The target is a beta-galactoside-binding lectin-like protein from the beetle Onthophagus taurus, possibly a single domain of it. The site is a patch of strands and loops that mixes charged and nonpolar side chains, and the binder is an antibody Fv.

Target sequence: MTNNSSQFLYTPIWGSKFKVRGIPDKDGTNIGINLIHHVSNQHIFHLNFHYTKNFIIFDTMDINNKWERQERAGDSPVRPGIEFEAEITCNKEEYILTINGTWTHKFKHRHNYLHADRLTIVANIVLLEVVPNVITPEPCSVQVSK

Starting design: VH: EVQLEQSGAELMKPGASVKISCKATGYSLENYATEWIKQRPGHSLEWIGEIDAVLDKTYYNEKVKGKVTFTADASSNTAYMQLSSLTSEDSAVYYCARGYDDNEYWGQGTTLTVSS VL: DIELTQSPATLSVTPGDSVSLSCRASQSVNIMLHWYQQKSHESPRLLIKYASDRLSGIPSRFSGSGSGTDFTLSINSVETEDFGVYFCQQVRKRPFTFGGGTKLDIK

Folding the sequences together gives this model.
């Protein structure tokens, strides 16, 4: 699969998850996965796997589509040509990225996560599975703030 | 252990140029930005800008455009800031800090004195 | 540029007192505000990131709150090691500007 943009409906509730499973193109360099407000194209949550450089970028855009404060996580397990599964959980205070069930990173909300209504994937990737809304059985279904 | 070690104090004449170094230990400059901050005596901190050596991106505070140039050398794991056309207003302590993770790690500072 | 105004400029307190330091932004920075401590002749030390997240190793007597334009750093039961200058920094929009600082002095 070549470098394409894919868009999916996403329902923003706390405790929900989405999953992306795929194979990064051996000739590519990065994969973008975003939660956006589709009317404004504002990036409520942006991540980018720089899989030839072994880091993951986390950022957001303001309402004028300007990038904000970049954060990075090193030691990314995502590699060219190797299948991975990324799961993003929306909690009240933060997104949690989990890769292959073990590697994790947290990212505090900067914008109202209830505005995120589309999941987009911009990448040279073979998409094997996209599950836009996986409901977890426990944490955010109880009225516990943390 | 993460450390940033800056070059030593500089005494310079007006009109000269100076290059301040920031050597990173315990991490690679390929994985983090390097930010530069100025502090004149009795003044607050002033963000000068940042460099990302891998993405080849630099951001400069508009106040220092034309004055300041950032470079980085991945093989020596060292970032550099060059100041040109020095004036007495460039006299300050200059810090480097590790970017992309909230500026937890700072260099010790480099004092620049420009005597006119 | 987003301007940050810190108040008061100086606080004189006795160890054991509790204090609040204010930082006000000229426009919203959401939660994208950091707090630093700087002691004489030292580099700044990051205390609180993103308004309220205390860094590992920072004593629990430090806490941050606020969002938008109004932010507070609180120190419960000030200790002698806490004296110095405190700066806020917004990290929402480049240039990532700092406030003018609040000096915490012994009374």
């Amino acid at each position: 699969m070549t470098n394409n943009s894919s868009q999916f409906l996403y329902t923003p509730i706390w405790g929900s998850k989405f999953k992306v499973r795929g194979i990064p193109d051996k000739d590519g360099t990065n994969i973008g996965i975003n939660l956006i407000h589709h009317v404004s194209n504002q990036h409520i949550f942006h991540l980018n796997f720089h899989y030839t450089k072994n880091f993951i970028i986390f950022d957001t855009m303001d309402i004028n589509n300007k990038w904000e404060r970049q954060e990075r996580a090193g030691d990314s397990p995502v590699r060219p040509g190797i299948e991975f599964e990324a799961e993003i959980t929306c909690n009240k205070e933060e997104y949690i990225l989990t890769i292959n069930g073990t590697w994790t990173h947290k990212f505090k909300h900067r914008h109202n996560y209830l505005h995120a209504d589309r999941l987009t994937i911009v990448a040279n990737i073979v998409l094997l599975e996209v599950v836009p809304n996986v409901i977890t059985p426990e944490p955010c279904s109880v009225q516990v703030s943390k | 252990e993460v450390q940033l070690e800056q070059s030593g104090a500089e005494l310079m004449k007006p009109g000269a140029s100076v290059k301040i170094s920031c050597k990173a230990t315990g991490y690679s400059l390929e994985n983090y930005a390097t930010e530069w901050i100025k502090q004149r005596p009795g003044h607050s901190l002033e963000w000068i800008g940042e460099i990302d050596a891998v993405l080849d991106k630099t951001y400069y505070n508009e106040k220092v455009k034309g004055k300041v140039t950032f470079t980085a050398d991945a093989s020596s794991n060292t970032a550099y800031m060059q100041l040109s056309s020095l004036t007495s207003e460039d006299s300050a302590v200059y810090y480097c800090a590790r970017g992309y993770d909230d500026n937890e790690y700072w260099g010790q500072g480099t004092t620049l004195t420009v005597s006119s | 540029d987003i301007e940050l105004t810190q108040s008061p400029a100086t606080l004189s307190v006795t160890p054991g007192d509790s204090v609040s330091l204010s930082c006000r932004a000229s426009q919203s920075v959401n939660i994208m505000l950091h707090w630093y401590q700087q002691k004489s002749h030292e580099s700044p030390r990051l205390l609180i990131k993103y308004a309220s997240d205390r860094l590992s190793g920072i004593p629990s007597r430090f806490s941050g709150s606020g969002s938008g334009t109004d932010f507070t750093l609180s120190i419960n039961s000030v200790e002698t090691e806490d004296f110095g200058v405190y700066f806020c920094q917004q990290v929402r929009k480049r240039p990532f500007t700092f406030g003018g600082g609040t000096k915490l002095d012994i009374k």

Binder residues carry H: or L: for the heavy or light chain, numbered sequentially along each, and unprefixed residues belong to the target. Each effect comes from comparing computed structures, so neither poses nor outcomes are measured. Each variant is built on the baseline, the best design so far.

## Variant 1

H:E30 grazes F55 and R72, H:N31 grazes both and K53, and L:V91 packs against R69. With H:E30→D, H:N31→R and L:V91→P, would the binder lose grip?

Result: Yes, its predicted grip loosens greatly, and no reliable pose emerges. An arginine near K53 and R72 may be repelled, or proline may distort CDR-L3, but the mutations cannot be separated.

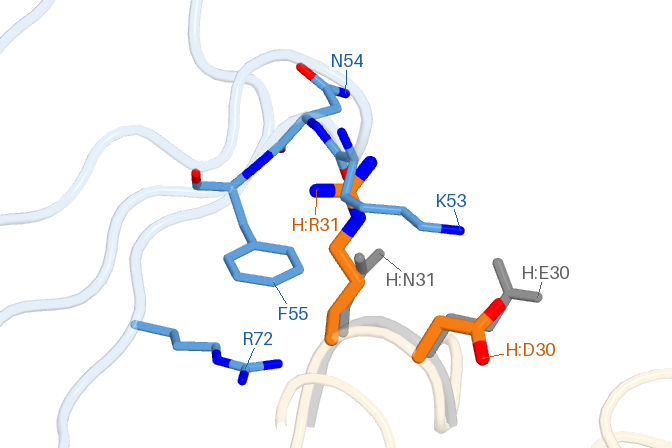
H:N31→R and H:E30→D laid onto the baseline pose near K53, N54, F55 and R72, with old side chains gray, new ones orange and target residues blue. Here and below, any dashes link polar atoms that lie close in one sampled model; the description keeps to bonds found in a majority of the models.

## Variant 2

H:N31 lightly touches K53, F55 and R72, while L:D53 forms a salt bridge with K108. Suppose H:N31→G and L:D53→Y were present. Would this be a poorer binder?

Result: Yes, a much poorer one is predicted, and its placement is uncertain. Glycine may loosen CDR-H1, and tyrosine cannot form the salt bridge, though neither is tested alone.

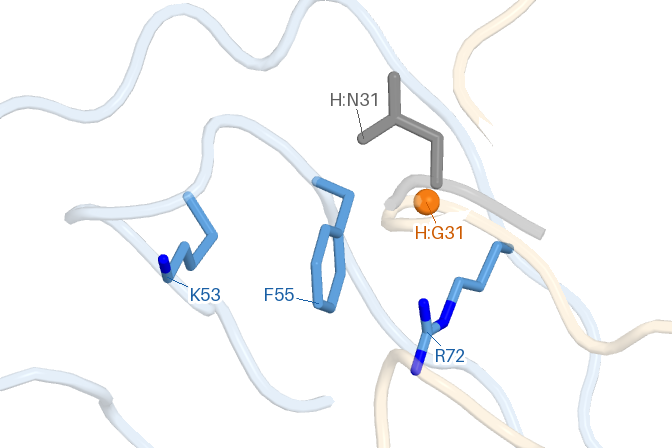
H:N31→G laid onto the baseline pose beside K53, F55 and R72.

## Variant 3

H:D102, in CDR-H3, has no lasting contact with the target. Does H:D102→S hurt binding?

Result: Yes, it hurts predicted binding. The serine brushes R69, and H:V54 stops packing against K53. These small shifts do not clearly explain the decline.

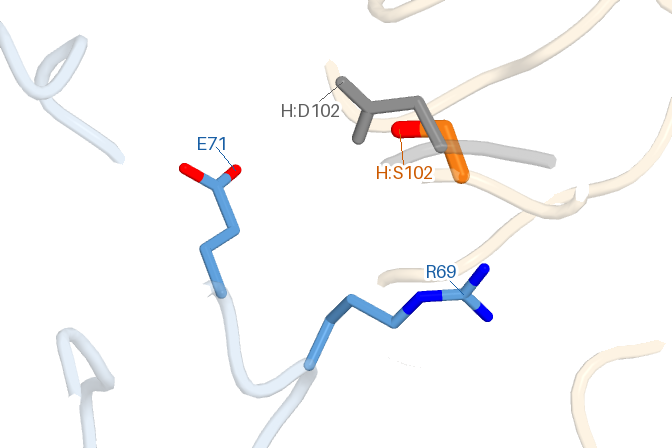
H:D102→S with R69 and E71.

## Variant 4

In CDR-H2, H:V54 rests against K53 and H:L55 skims H50, I57 and R72. In CDR-L1, L:M32 packs against R69 and R110. Should we worry about H:V54→Y, H:L55→F and L:M32→F?

Result: No, they are expected to enhance binding, and all three enter the baseline. H:Y54 covers K53 and F55, H:F55 settles against H50 and I57, and L:F32 adds E68 to its partners. Nearby, H:E30 gains a salt bridge with K53, while H:N31 hydrogen-bonds to N54 and packs against F55.

Broad aromatic rings probably fill these surfaces better, though the credit cannot be divided here. The gain comes despite losing the H:N103 hydrogen bond to R69 and both the L:I31 packing and L:D53 salt bridge at K108.

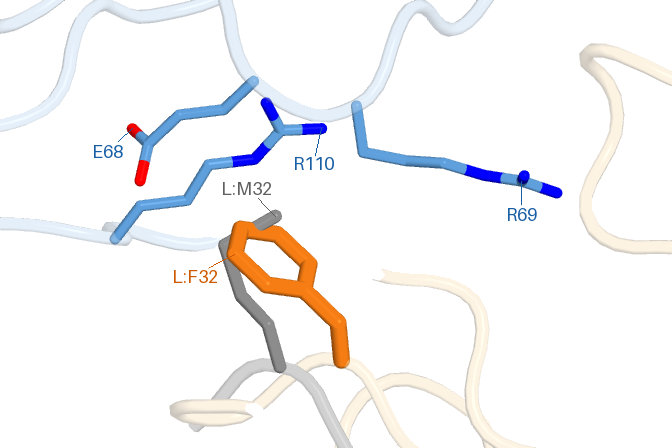
L:M32→F with E68, R69 and R110.

## Variant 5

H:E35 and L:F96 now only graze R69, and H:D102 lies near the like charge of E71. What do H:E35→D, H:D102→F and L:F96→W do to affinity?

Result: They sharply reduce predicted affinity. H:F102 packs against E71 and L:W96 against R69, but the shorter H:D35 no longer reaches the target, and L:Y50 loses its packing on R69. The added bulk may disturb the fit around that arginine.

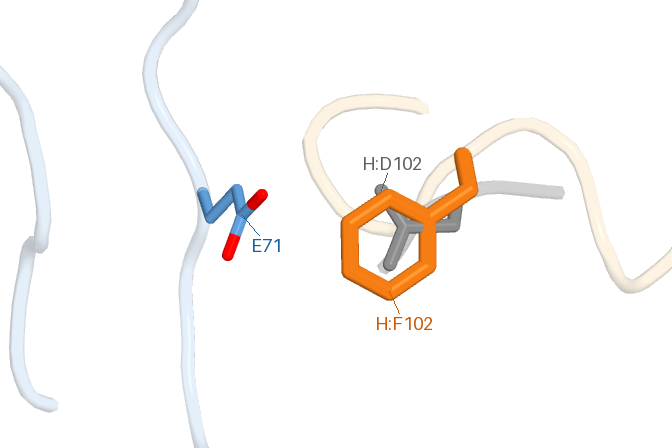
H:D102→F beside E71.

## Variant 6

H:A33, in CDR-H1, makes no consistent target contact. Following H:A33→P, how does the binder compare with the baseline?

Result: It is predicted to bind far worse. The proline just touches R72, and H:Y54 gains packing and a hydrogen bond at H50, while H:D102 is no longer close to E71. However, H:N31 loses its hydrogen bond to N54, and H:Y100 its backbone-to-backbone bond with R72. Proline's rigid ring probably shifts how the neighbouring loops sit.

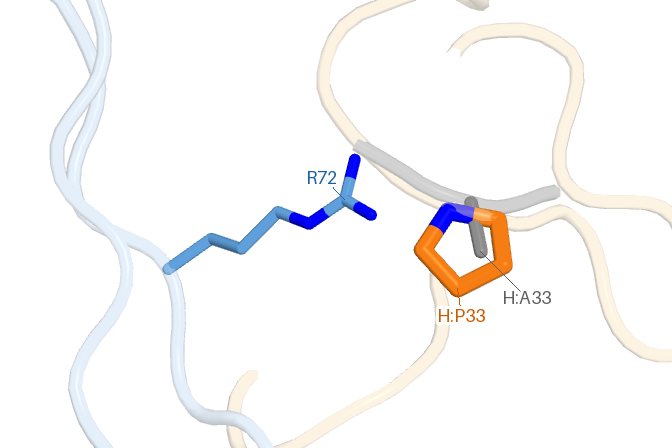
H:A33→P beside R72.

## Variant 7

In the baseline, H:A33 stays clear of the target and H:D102 sits near E71. With H:A33→P and H:D102→S together, would the binder lose grip?

Result: Yes, its modelled grip loosens, though less than with proline alone. Neither new residue holds a contact. H:Y54 again engages H50, and the H:Y100 backbone bonds to R69, but the same hydrogen bonds to N54 and R72 disappear. Serine seems to soften the proline's cost without repairing it.

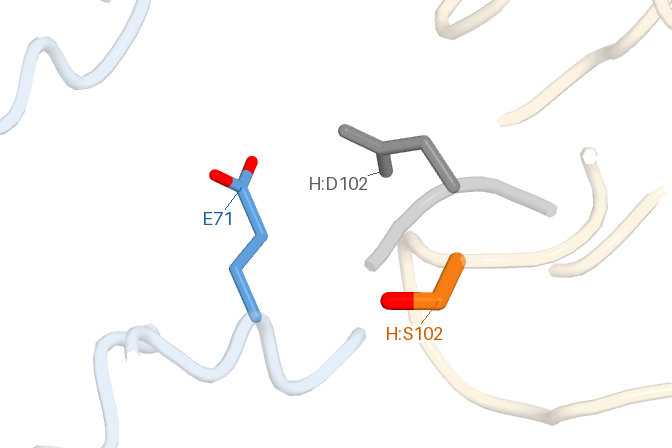
H:D102→S beside E71.

## Variant 8

H:Y32 packs against R72 and hydrogen-bonds to the G74 backbone. H:F55 lies against H50 and I57, and L:F32 against E68, R69 and R110. Suppose H:Y32→W, H:F55→T and L:F32→Y were present. Would this be a poorer binder?

Result: Yes, far poorer by prediction, with no dependable pose. Tryptophan lacks tyrosine's hydroxyl, threonine offers little packing surface, and the added hydroxyl at L:32 may not fit. Any of these could contribute.

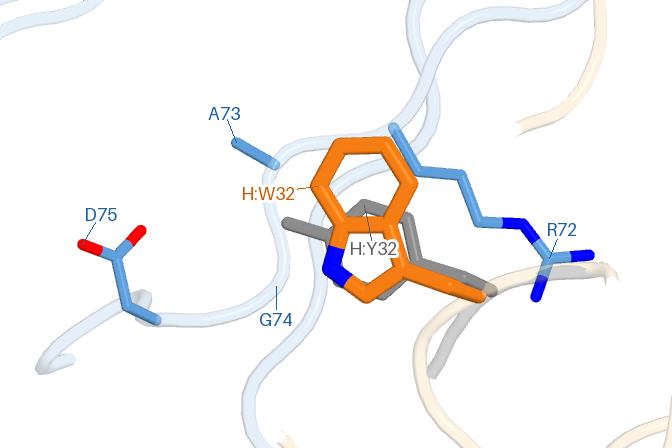
H:Y32→W laid onto the baseline pose near R72, A73, G74 and D75.

## Variant 9

H:S28, in CDR-H1, has no regular partner on the target, and H:D102 remains close to E71. Do H:S28→D and H:D102→S hurt binding?

Result: No, they help predicted binding, and both are kept. H:D28 forms a salt bridge with K53, while H:S102 brushes E71 without a charge. H:Y54 gains a hydrogen bond to T52 and H:F55 packs against the target's F55, although L:R94 approaches the like charge of R69.

Added attraction and relieved repulsion may both matter. The same serine fared worse in variant 3, whose baseline showed no such encounter with E71, so its value probably depends on context.

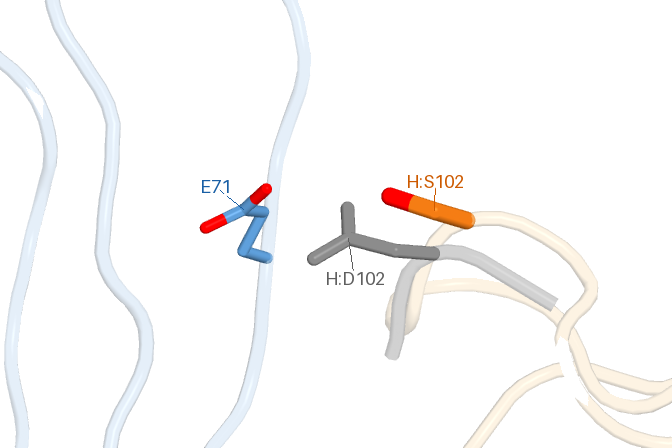
H:D102→S next to E71.

## Variant 10

H:F55 now packs against H50, F55 and I57. Should we worry about H:F55→L, which restores the starting residue?

Result: Yes, binding is predicted to worsen greatly. Leucine merely skims R72, and H:Y54 loses its bond to T52. This single mutation shows that the ring matters, probably because it spans a largely nonpolar patch that leucine cannot cover.

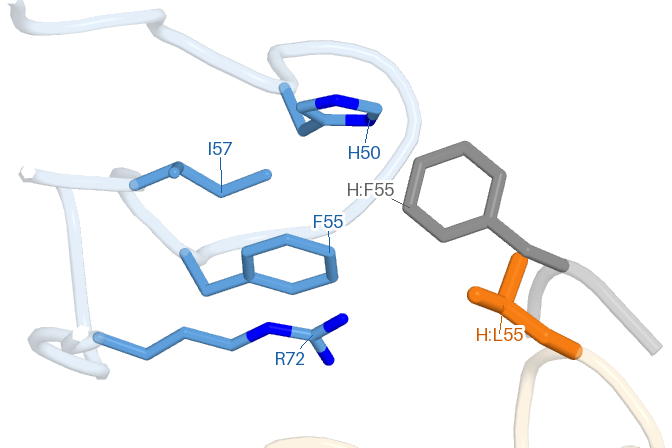
H:F55→L with H50, F55, I57 and R72.

## Variant 11

H:Y54 hydrogen-bonds to T52 and packs against K53 and F55. L:Y50, in CDR-L2, packs against R69 and E71 and hydrogen-bonds to E71. What do H:Y54→H and L:Y50→I do to affinity?

Result: Computed affinity falls steeply. H:H54 keeps the packing but not the hydrogen bond, L:I50 loses hold of the target, and H:Y100 stops packing against E71. More is lost around L:50, suggesting that its ring and hydroxyl matter, but neither mutation is isolated.

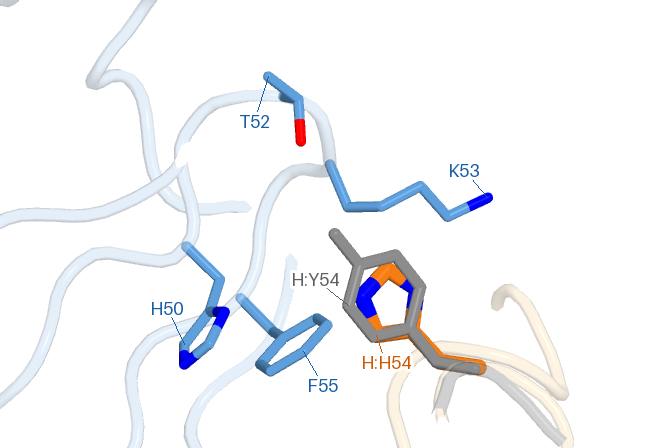
H:Y54→H with H50, T52, K53 and F55.

## Variant 12

H:Y100 lies along Q70, E71 and R72, its backbone hydrogen-bonded to that of R72, and H:S102 grazes E71. Following H:Y100→G and H:S102→P, how does the binder compare with the baseline?

Result: It is predicted to bind much worse. Glycine keeps the backbone bond but none of the packing, and proline makes no lasting contact. H:Y54 also loses T52, H:F55 loses F55, and L:Y50 loses R69. The missing ring, a reshaped CDR-H3, or both could be responsible.

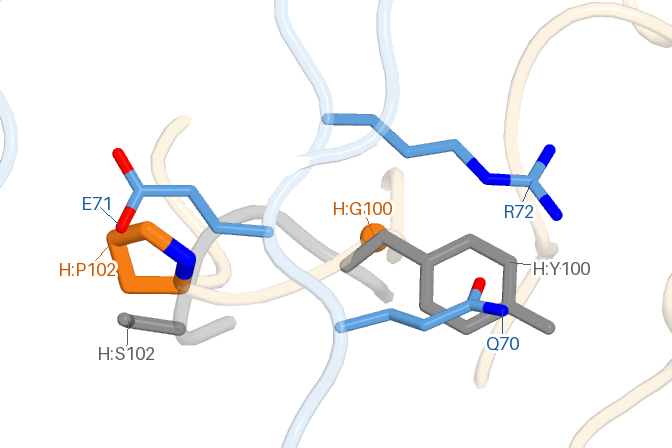
H:Y100→G and H:S102→P with Q70, E71 and R72.

## Variant 13

H:N31 packs against F55 and makes hydrogen bonds with N54, R72 and the G74 backbone. With H:N31→Q, would the binder lose grip?

Result: No, its predicted grip tightens, and the mutation joins the baseline. Glutamine still packs against F55 but now bonds to the backbone of K53 and N54. H:E30 gains packing on K53, while H:F55 loses its packing on F55. The extra methylene probably lets the amide reach better-placed partners.

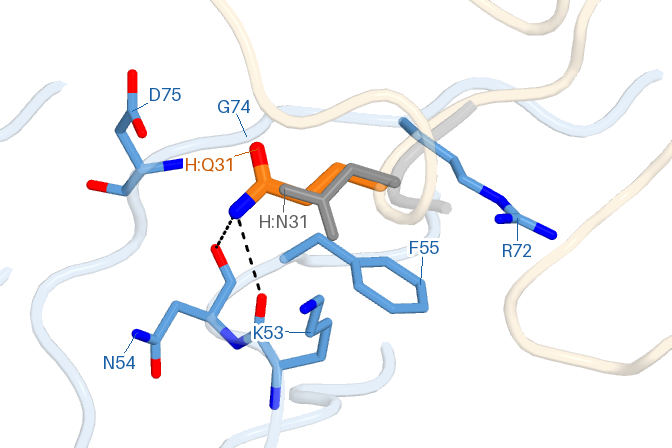
H:N31→Q with K53, N54, F55, R72, G74 and D75.

## Variant 14

H:D52 forms a salt bridge with R72, H:Y100 packs against Q70 and R72 and bonds to the R72 backbone, and L:F96 packs against R69. Suppose H:D52→S, H:Y100→F and L:F96→Y were present. Would this be a poorer binder?

Result: Yes, a far poorer one is expected. H:S52 offers R72 only a neutral hydrogen bond. H:F100 packs along Q70, E71 and R72 but lacks the backbone bond, L:Y96 stays on R69, and H:F55 regains F55. With packing preserved, a weaker polar hold on R72 is the likely cause.

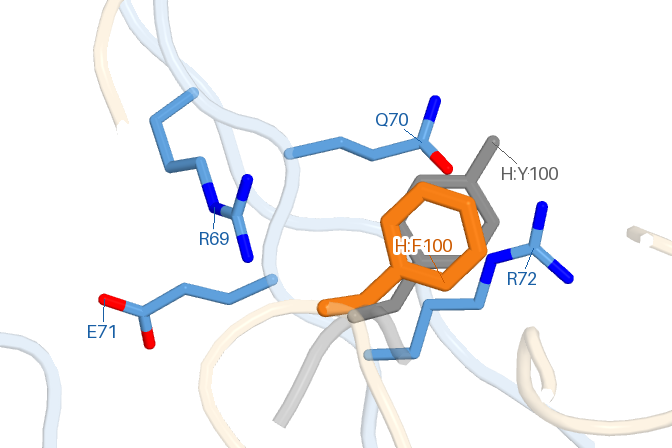
H:Y100→F with R69, Q70, E71 and R72.

## Variant 15

H:Y54 packs against H50, K53 and F55, and L:F32 against E68, R69 and R110. Do H:Y54→V and L:F32→M, both starting residues, hurt binding?

Result: Yes, they hurt modelled binding. Valine misses H50 and methionine misses R69, while the H:D28 salt bridge and H:E30 packing at K53 vanish. New contacts from H:F55 to F55, L:N30 to the R110 backbone and L:I31 to K108 apparently do not compensate. At least one of the two rings seems useful.

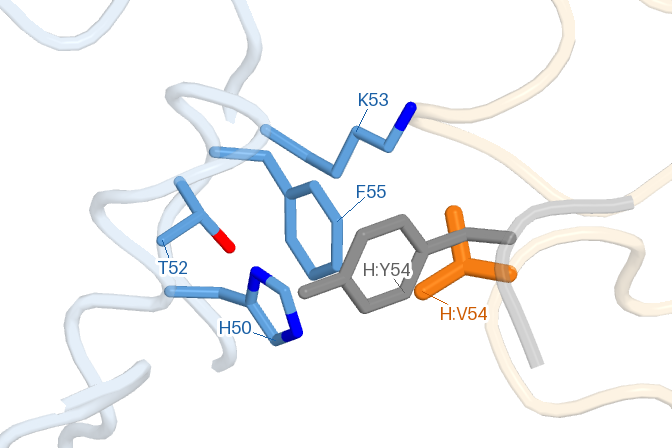
H:Y54→V with H50, T52, K53 and F55.

## Variant 16

L:F96, in CDR-L3, packs against R69. Should we worry about L:F96→Y on its own?

Result: No, it seems to leave predicted binding about the same, and the baseline stands. Tyrosine keeps the packing and adds a hydrogen bond to R69, which may only repay the cost of taking these groups out of water. The decline in variant 14 therefore probably comes from its heavy-chain mutations.

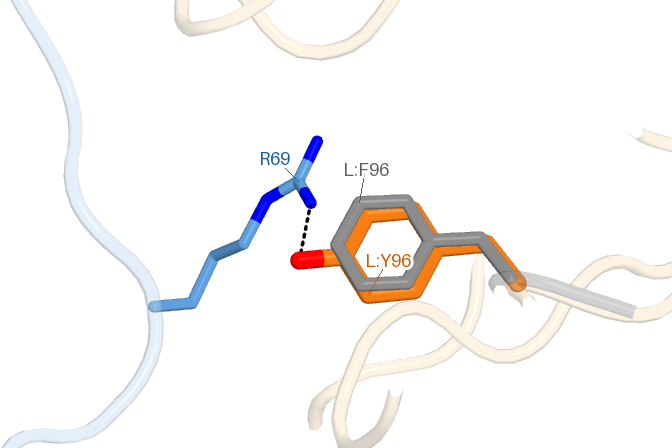
L:F96→Y beside R69.

## What the predictions favor

The best design is variant 13, which carries H:S28→D, H:N31→Q, H:V54→Y, H:L55→F, H:D102→S and L:M32→F. It has a confidently modelled interface and is predicted to bind far better than the start.

Final design: VH: EVQLEQSGAELMKPGASVKISCKATGYDLEQYATEWIKQRPGHSLEWIGEIDAYFDKTYYNEKVKGKVTFTADASSNTAYMQLSSLTSEDSAVYYCARGYDSNEYWGQGTTLTVSS VL: DIELTQSPATLSVTPGDSVSLSCRASQSVNIFLHWYQQKSHESPRLLIKYASDRLSGIPSRFSGSGSGTDFTLSINSVETEDFGVYFCQQVRKRPFTFGGGTKLDIK

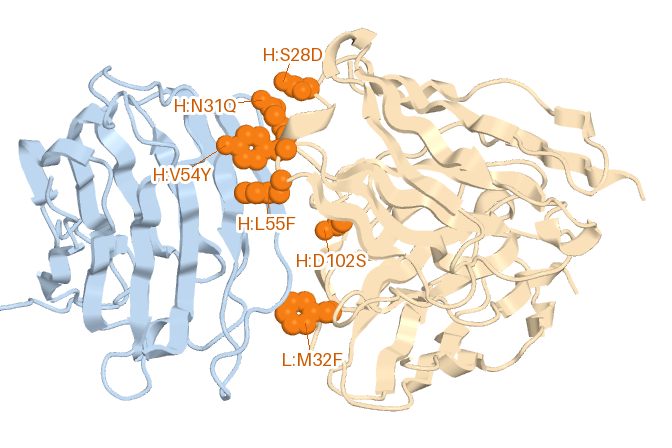
The whole final complex, with the target pale blue, the binder pale orange and side chains that differ from the start as orange spheres.

The predictions favor acidic side chains facing the target's basic ones: H:D28 and H:E30 at K53, H:E35 at R69, and H:D52 at R72. They also favor aromatic cover, with H:Y54 and H:F55 over H50, K53, F55 and I57, and H:Y32, H:Y100, L:F32 and L:Y50 along the stretch from E68 to G74. Single mutations give the clearest support to phenylalanine at H:55 and glutamine at H:31, whereas L:96 accepts phenylalanine or tyrosine.

The predictions disfavor proline at H:33, smaller side chains at H:55, and changes that cost H:Y100 its backbone bond with R72. Small, neutral serine appears to suit H:102 once that position lies near E71. Other losses come from combined mutations, so they are weaker warnings against stripping the interface rings or shortening the acids that meet R69 and R72.